# Minibinder variants against RNA polymerase subunit sigma-70

The target was RNA polymerase subunit sigma-70 from Chitinophaga.

Target sequence: MELELLPDHQLLQLLSAGSQASYTVIYERYSEILFRHAYNMLEDRAEAEDVIQEVFLMLWTKRAGAAGAKSLSGYLYASVRNRILNHLTHQKVVDKYLDSIRTYMEAGGYTADELLREKELAAVIEREIEAMPPKMREIFLMSREQELSHKSIGELLNISDKTVKQQVYKAVKQLKGRVENFLKVIPIFF

Starting binder: SDEFDEDFLRRARRAFRNGDGDDSREIFQEFFDRQQKFLIRLRREIDEEEREDFENLQDLQRLFLRTAAAGEMPSPILLLAFEIIAGPFLRR

Computed backbone of the complex, before any changes:
């Protein structure tokens, strides 16, 4: 029950440690939407089911490295896309796939480098959160992930409302600096 | 702000965290529409000191759009980055 509410990055950490319960939650969270995506591309139920089974088998098999994944959803969708390409006939499949994504882009195609850049930003932010002093990190995550008011956090942690506000402010300021540096030093788009 | 009221941001955070169902897909599309309206309005309102933050928001929007065009759902971390940079403007 409580695992079903965890954000993806925490599920990934538990998965990398061998948690079957976290694997099940990830499967329940993503299997239907990934299946619909695969089915829309393959137009074959059995093949779409095979893709989903292959993706989740690989997630479990490679679980030890799962904490290194920058985005669970990004990883799963990329895995589905790669499996779809393996399941489709070469020419007709490529043309149909490209047609399906054209409505979202005015500039044309995209590359794997662009997906990697989202993962790089996520990794930067995750590392900065992990590097926070433990109390600051706890307060920040309570405020962000559980949507608790600063007053409620103060009551739970037995600290003043003012202290909670100061810690959240410092956390946000640190994260802002990292995002700004990422966007300036490593260009994401042209 | 009108584009990103507190209720919508709560729904967006849930959709980005969970990433499932037709409801999440609808919220993603609405998020892009509101993000575009937000940036159009801000361009009219910002001063020179705010230009760098505005350009960073444009860069984040492009990352959202490229991820969506790749058939990927943007991570909840990308939404966090947007909210952090947009913070000074969300109360306008």
């Amino acid at each position: 029950m409580e695992l079903e509410l965890l954000p993806d990055h925490q599920l990934l950490q538990l998965l990398s440690a061998g948690s079957q319960a976290s694997y099940t939650v990830i499967y329940e969270r993503y299997s239907e939407i990934l299946f619909r995506h695969a089915y829309n591309m393959l137009e074959d139920r059995a093949e779409a089911e095979d893709v989903i089974q292959e993706v989740f088998l690989m997630l479990w098999t490679k679980r030890a490295g799962a904490a290194g994944a920058k985005s669970l959803s990004g990883y799963l969708y990329a895995s589905v896309r790669n499996r779809i390409l393996n399941h489709l006939t070469h020419q007709k499949v490529v043309d149909k796939y490209l047609d399906s994504i054209r409505t979202y882009m005015e500039a044309g195609g995209y590359t794997a480098d662009e997906l990697l850049r989202e993962k790089e930003l996520a990794a930067v932010i995750e590392r900065e959160i992990e590097a926070m002093p433990p109390k600051m990190r706890e307060i920040f995550l309570m405020s962000r992930e559980q949507e608790l008011s600063h007053k409620s956090i103060g009551e739970l942690l037995n600290i003043s409302d003012k202290t909670v506000k100061q810690q959240v402010y410092k956390a946000v300021k640190q994260l802002k600096g990292r995002v700004e540096n990422f966007l300036k030093v490593i260009p994401i788009f042209f | 702000s009108d584009e990103f009221d507190e209720d919508f941001l709560r729904r967006a955070r849930r959709a980005f965290r969970n990433g499932d169902g037709d409801d999440s897909r609808e919220i993603f599309q609405e998020f892009f529409d509101r993000q575009q309206k937000f940036l159009i309005r801000l361009r009219r309102e910002i001063d020179e000191e705010e230009r760098e933050d505005f350009e960073n928001l444009q860069d984040l929007q492009r990352l959202f759009l490229r991820t969506a065009a790749a058939g990927e759902m943007p991570s909840p971390i990308l939404l966090l980055a947007f909210e952090i940079i947009a913070g000074p403007f969300l109360r306008r």

All structures and binding effects here were predicted by computation, not measured in experiments.

## The region around target Arg144 and Glu147

The L79W swap, in binder helix 4, was predicted to diminish binding relative to the starting design, which served as the baseline. Binder Leu79 had only grazed target Arg144, yet with tryptophan there the binder could not be placed reliably on the target. The large ring may have been hard to accommodate, and leucine was kept.

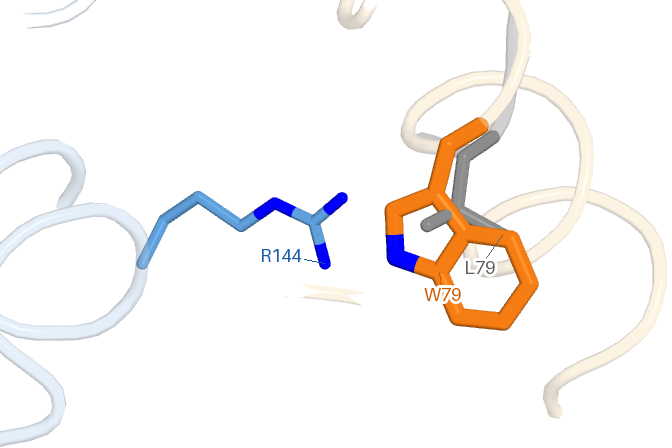
L79W beside target Arg144, laid onto the earlier pose, with the old side chain gray, the new one orange and the target residue blue. Only one of the repeated predictions is pictured each time, with dashes for its possible hydrogen bonds; the discussion ignores those that don't recur across predictions.

N18E, in a binder loop, left predicted binding about the same. Neither asparagine nor glutamate made a lasting contact with the target. The binder moved, and its Glu52 lost a salt bridge to target Lys184 at no evident net cost. The swap was not retained.

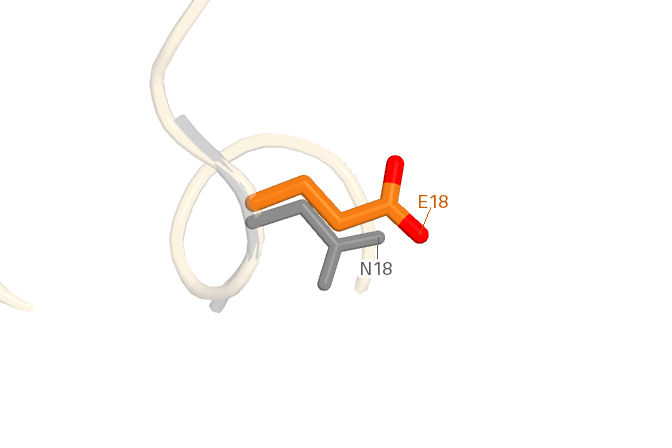
N18E, with no target residue near enough to draw.

For R10Y, in binder helix 1, the prediction was also essentially unchanged. Binder Arg10 had brushed target Glu147, and tyrosine rested more fully against it in an altered pose. Closer packing may have merely compensated for losing a positive charge near the glutamate. Arginine stayed.

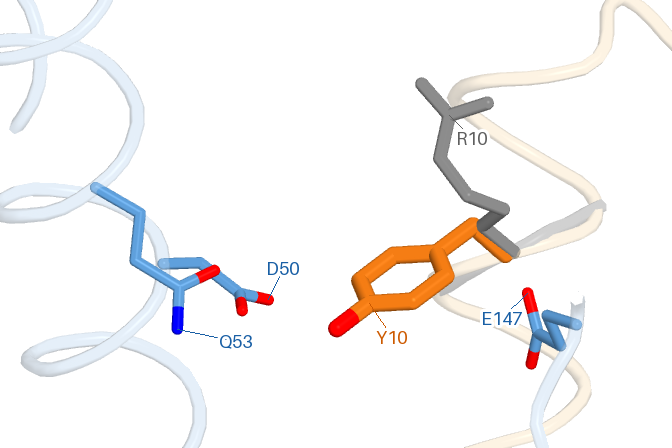
R10Y with target Asp50, Gln53 and Glu147.

## Binder helices 3 and 4 and the loop between them

The A70L mutant, in helix 3, was predicted to bind about as well as the baseline. Binder Ala70 had no consistent partner, whereas leucine reached a hydrophobic cluster of target Met105, Tyr110 and Leu115. As the binder repositioned, its Gln36 met target Val94 and hydrogen-bonded to the backbone of target Leu85 and Leu88, while its Thr67 lost a hydrogen bond to target Glu118. The added contacts brought no net benefit, and the swap was set aside.

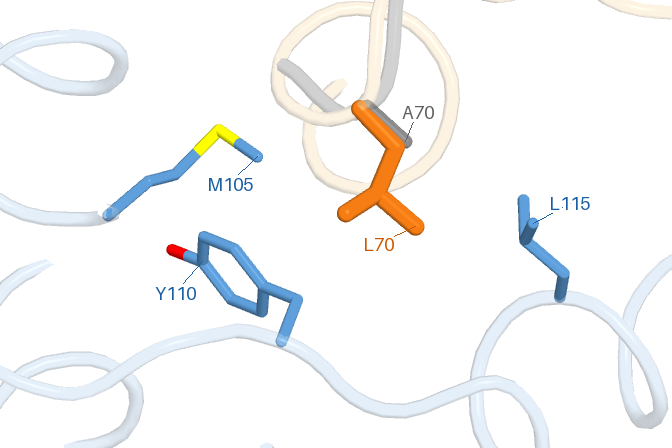
A70L with target Met105, Tyr110 and Leu115.

Shortening an acidic loop residue with E72D made little difference to predicted binding. Although the pose changed, aspartate lay against target Leu115 as glutamate had, suggesting that this contact did not need the longer side chain. The baseline kept Glu72.

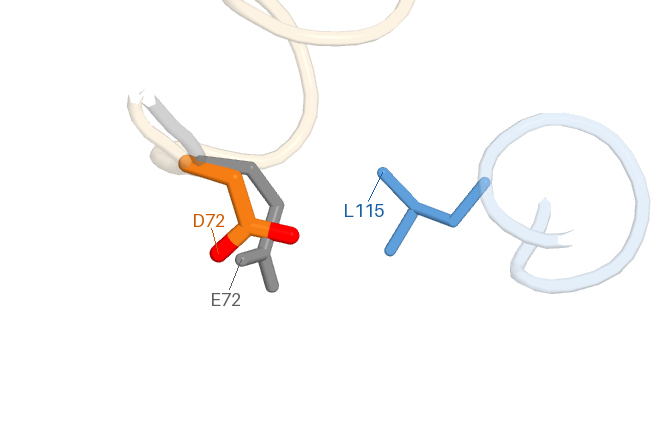
E72D beside target Leu115.

L60F, in helix 3, was predicted to diminish binding. Binder Leu60 had made a hydrophobic contact with target Leu183, and the mutant gave no dependable model of the complex. Phenylalanine is hydrophobic too, so its larger, rigid ring was the likelier difficulty. The swap was dropped.

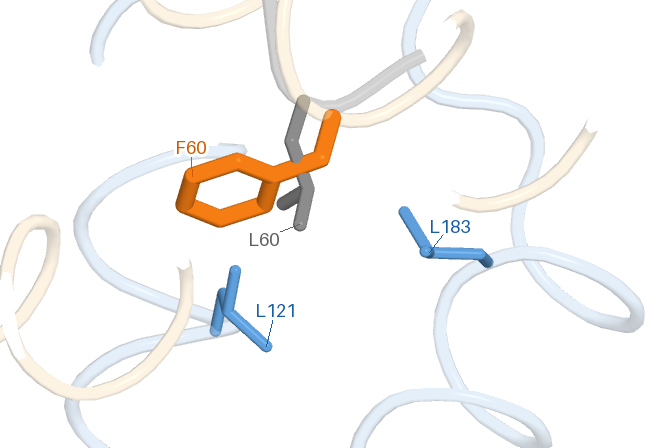
L60F laid onto the earlier pose, with target Leu121 and Leu183.

Diminished binding was also predicted for L80A, in helix 4. Binder Leu80 had nestled against target Phe140 and Arg144, and with alanine the binder's placement became uncertain. A methyl group probably could not fill the space beside the aromatic ring and the arginine's aliphatic stem. Leucine remained.

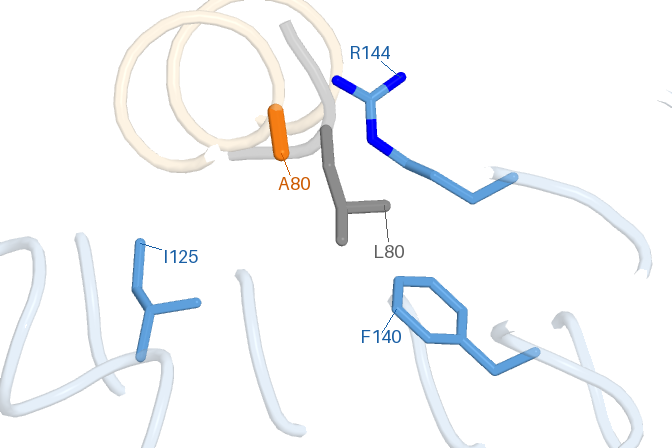
L80A with target Ile125, Phe140 and Arg144.

L63I, in helix 3, had no appreciable effect on predicted binding. Both isomers leaned on target Glu118, and in the adjusted pose binder Thr67 also settled against that residue. The site appeared to tolerate different branching at the same size, but the swap was not carried forward.

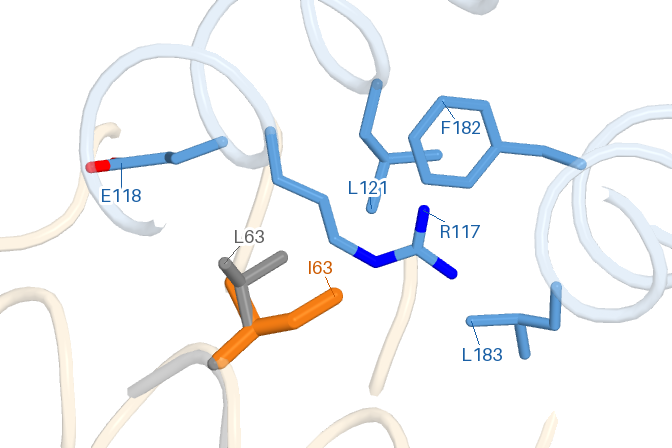
L63I with target Arg117, Glu118, Leu121, Phe182 and Leu183.

The charge reversal E52R, in helix 3, was predicted to leave binding roughly level. Binder Glu52 had formed a salt bridge with target Lys184, while arginine found no stable partner. The binder also moved and lost the hydrogen bond from its Thr67 to target Glu118. As with N18E, the salt bridge seemed dispensable, and the baseline stood.

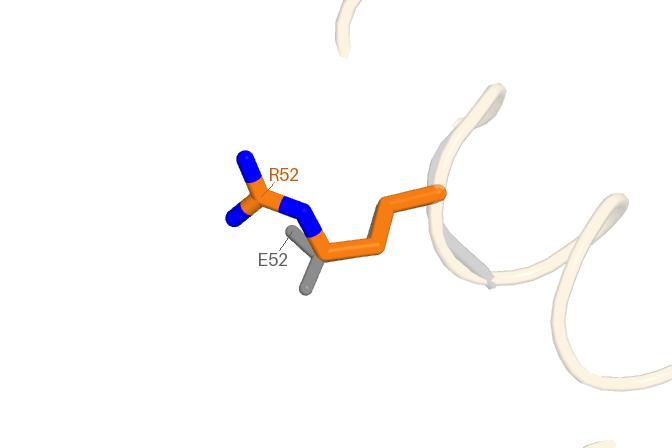
E52R, with no target residue within drawing range.

## The surface near target Glu114, and binder helix 2

R66A, in helix 3, was predicted to boost binding greatly. Binder Arg66 had lain against target Glu114 and formed a salt bridge with it, and alanine kept the contact without the charge pairing. The binder reseated, gaining a salt bridge from its Glu72 to target Lys119 and giving up the hydrogen bond from its Thr67 to target Glu118. The long arginine may have obstructed a better overall fit, despite its favorable charge. This mutant became the baseline.

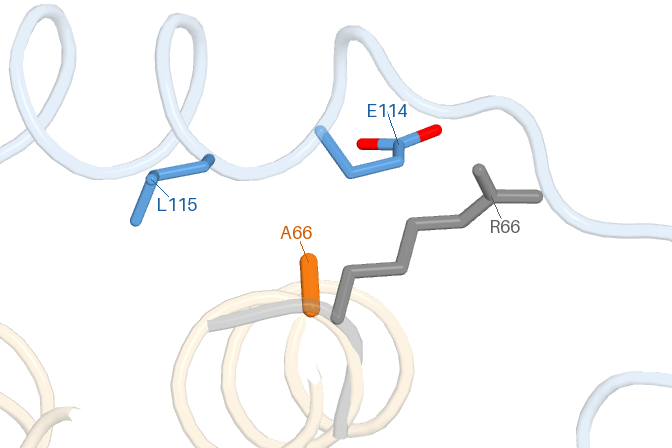
R66A with target Glu114 and Leu115, the old binder laid onto the new pose.

On that background, L63W was predicted to diminish binding sharply. Binder Leu63 now sat against target Glu114, Arg117 and Glu118. Tryptophan kept those neighbors and extended to target Leu121, Phe182 and Leu183, so the contacts alone did not explain the loss. Since isoleucine had been tolerated earlier, the indole may simply have been too bulky to fit without strain. Leucine was retained.

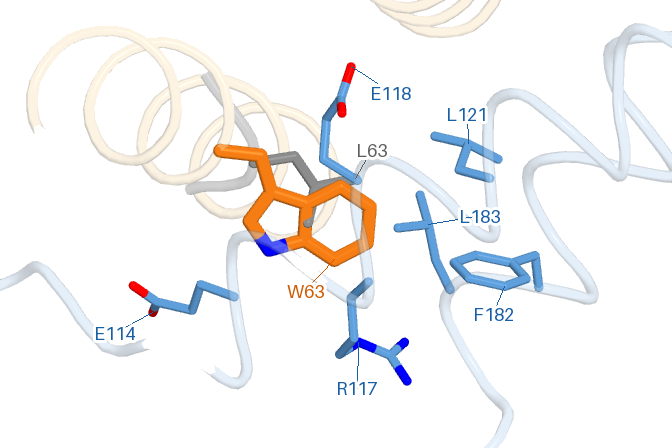
L63W among target Glu114, Arg117, Glu118, Leu121, Phe182 and Leu183.

With F32L, in binder helix 2, predicted binding stayed close to the baseline. Binder Phe32 had made glancing contact with target Tyr97, and the smaller leucine had no regular target partner. Elsewhere, binder Ser75 lost a hydrogen bond to target Glu118. The ring seemed to contribute little, and the mutant did not replace the baseline.

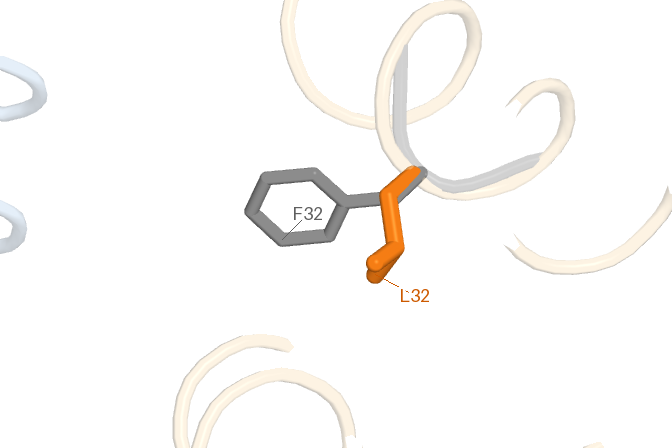
F32L, with the old binder laid onto the new pose and no target residue close enough to show.

R62I, in helix 3, was predicted neither to boost nor to diminish binding noticeably. Binder Arg62 had rested on target Tyr110, whereas isoleucine met target Arg81 and Glu114. The backbone hydrogen bond from binder Ser75 to target Glu118 disappeared. Gains and losses may have balanced, and arginine was kept.

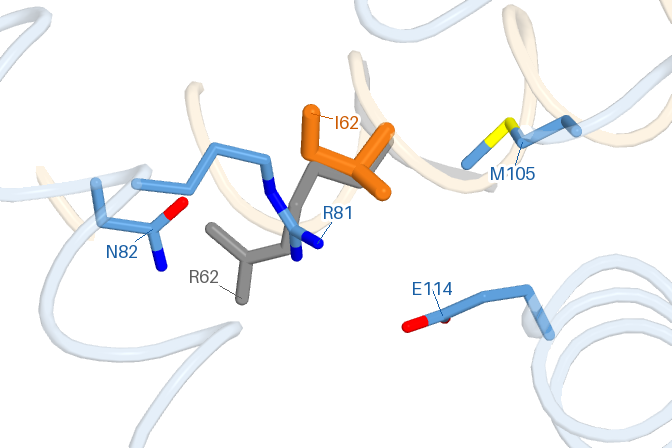
R62I with target Arg81, Asn82, Met105 and Glu114.

The helix 2 swap Q36F produced no clear change in predicted binding. Binder Gln36 had skimmed target Tyr104, and in a different pose phenylalanine lay against target Met41. Aromatic rings generally pair well with methionine, but this pairing offered no evident advantage and was not adopted.

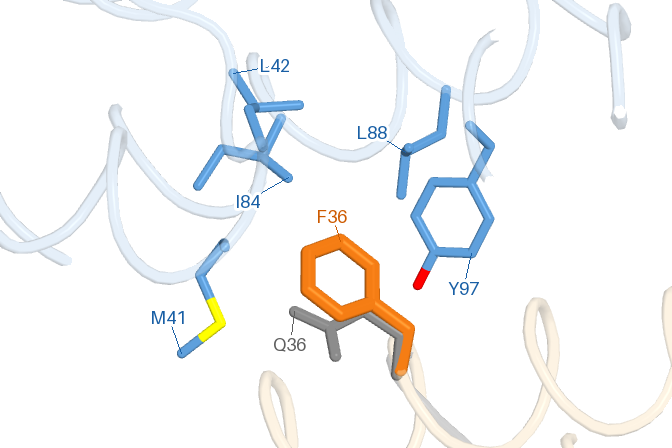
Q36F with target Met41, Leu42, Ile84, Leu88 and Tyr97.

## The target's Phe140 patch and C-terminal tail

L80K, in helix 4, was predicted to diminish binding severely. Where binder Leu80 had fitted against target Phe140 and Arg144, lysine yielded no trustworthy bound arrangement. It would presumably have put a positive charge in a largely hydrophobic site, next to a positive arginine. Together with L80A, this suggested a need for both bulk and nonpolar character. The baseline kept leucine.

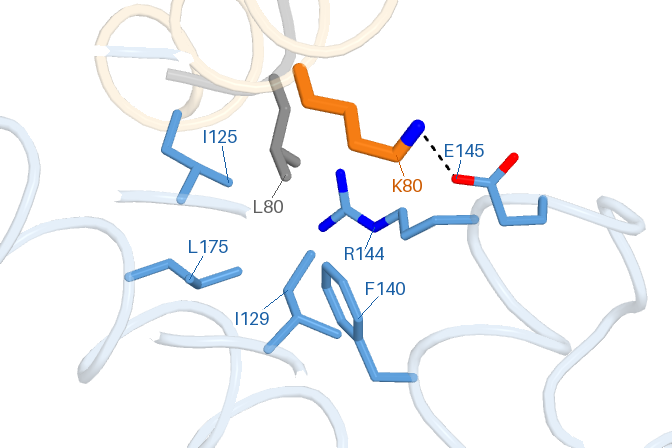
L80K with target Ile125, Ile129, Phe140, Arg144, Glu145 and Leu175.

D59R, in helix 3, was predicted to boost binding. Binder Asp59 had touched target Leu183. Arginine hydrogen-bonded to the backbone of target Leu183 and Ile186 and stretched along both residues and target Ile188. This plausibly suited the tail, since arginine offers an aliphatic stem to hydrophobic side chains and, unlike aspartate, donates hydrogen bonds to backbone carbonyls. The accompanying movement brought binder Gln36 against target Leu98, and binder Ile40 against target Val94 and Tyr97. R66A+D59R became the baseline.

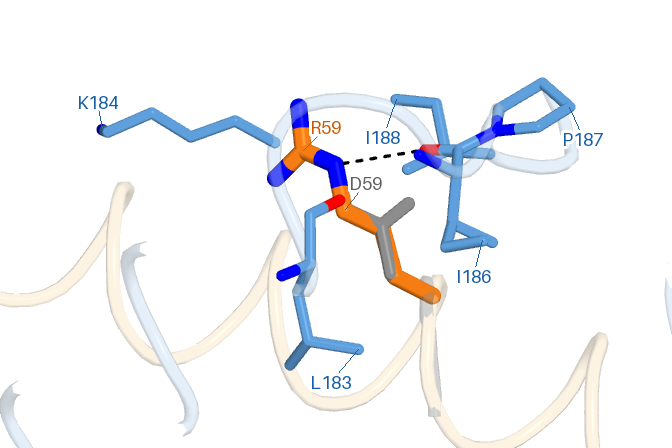
D59R with target Leu183, Lys184, Ile186, Pro187 and Ile188.

## Binder helix 2 and the end of helix 3

F32L, made this time on R66A+D59R, was predicted to boost binding. Neither phenylalanine nor leucine held a contact with the target here. Elsewhere, binder Gln61 gained contact with target Phe189, while binder Leu63 and Ala66 drew away from target Glu118 and Glu114, respectively. These changes did not clearly explain the gain, which may have come indirectly from how the binder's helices sat together. The swap was kept, and its earlier neutral result suggested that its value depended on the background.

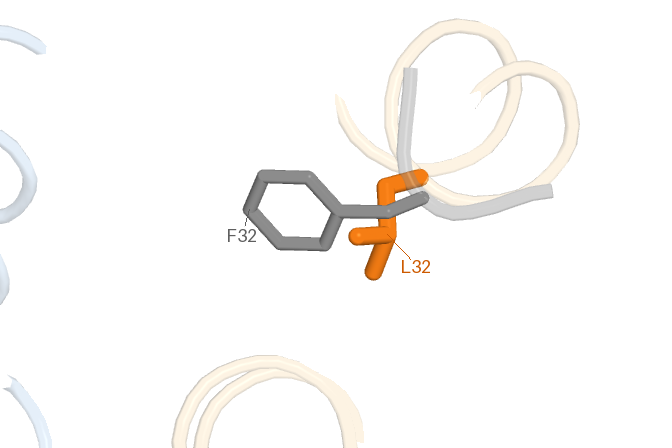
F32L, with no target residue near enough to appear.

T67Y, in helix 3, left predicted binding much as it was. Binder Thr67 had only lightly met target Leu115 and Glu118, whereas tyrosine pressed against both and hydrogen-bonded to the glutamate. Binder Leu63 and Ala66 also gained contact with target Glu114. However, binder Arg10 lost its salt bridge to target Glu147, and binder Arg44 and Ala70 parted from target His87 and Leu115, respectively. The local gains were apparently offset, and threonine stayed.

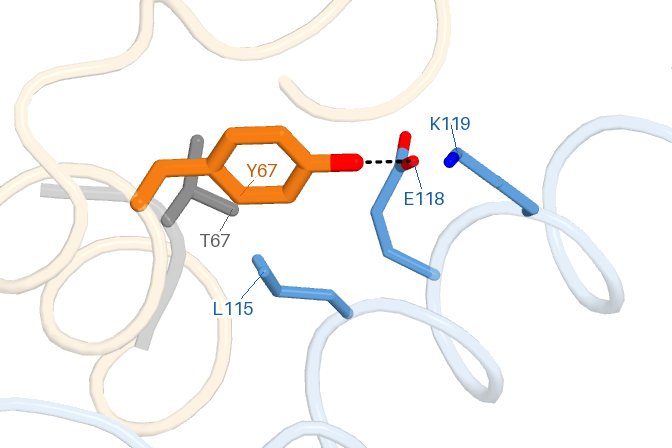
T67Y with target Leu115, Glu118 and Lys119.

## The whole interface

The best design overall was R66A+D59R+F32L. Together, these swaps were predicted to boost binding greatly over the start, and the interface was modelled with confidence.

Final binder: SDEFDEDFLRRARRAFRNGDGDDSREIFQEFLDRQQKFLIRLRREIDEEEREDFENLQRLQRLFLATAAAGEMPSPILLLAFEIIAGPFLRR

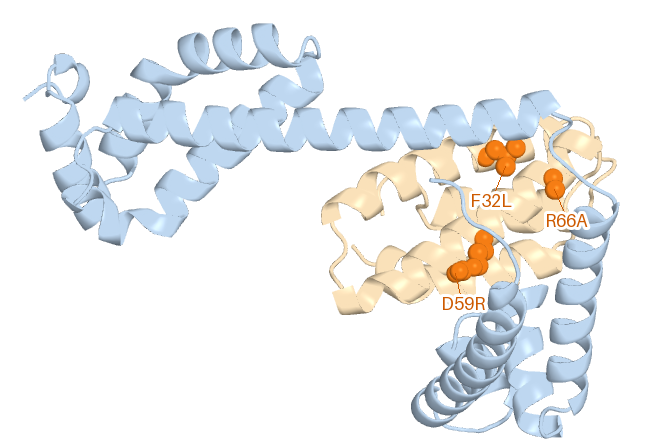
The final complex, with the target pale blue, the binder pale orange and the side chains that differ from the start as orange spheres.

The predictions favored a binder with medium-sized aliphatic side chains against the target's hydrophobic helical surfaces. The clearest cases were binder Leu80, against target Phe140 and Arg144, and binder Leu60, against target Leu183. Binder position 63 accepted leucine or isoleucine. In helix 4, binder Ile77, Ala81, Ile84 and Ile85 covered target residues including Ile125, Leu175 and Val179, and binder Glu83 paired with target Arg144, although none of these positions was varied.

Along helix 3, the predictions favored a small alanine over arginine at binder position 66, and an arginine at 59 that could reach the backbone and hydrophobic side chains of the target's tail. In the final model, binder Gln58, Gln61, Arg62 and Leu65 also lined that tail, while binder Gln36 and Ile40 met the target helix around Tyr97. Leucine at binder position 32 was preferred only once Arg59 was present.

The predictions argued against large aromatic residues at binder positions 60, 63 and 79, and against either a very small or a positively charged side chain at 80. Added or exchanged contacts at binder positions 10, 36, 62, 67 and 70 brought no clear advantage on the backgrounds tried, so a side chain's fit with the whole interface appeared to matter more than how much of the target it touched.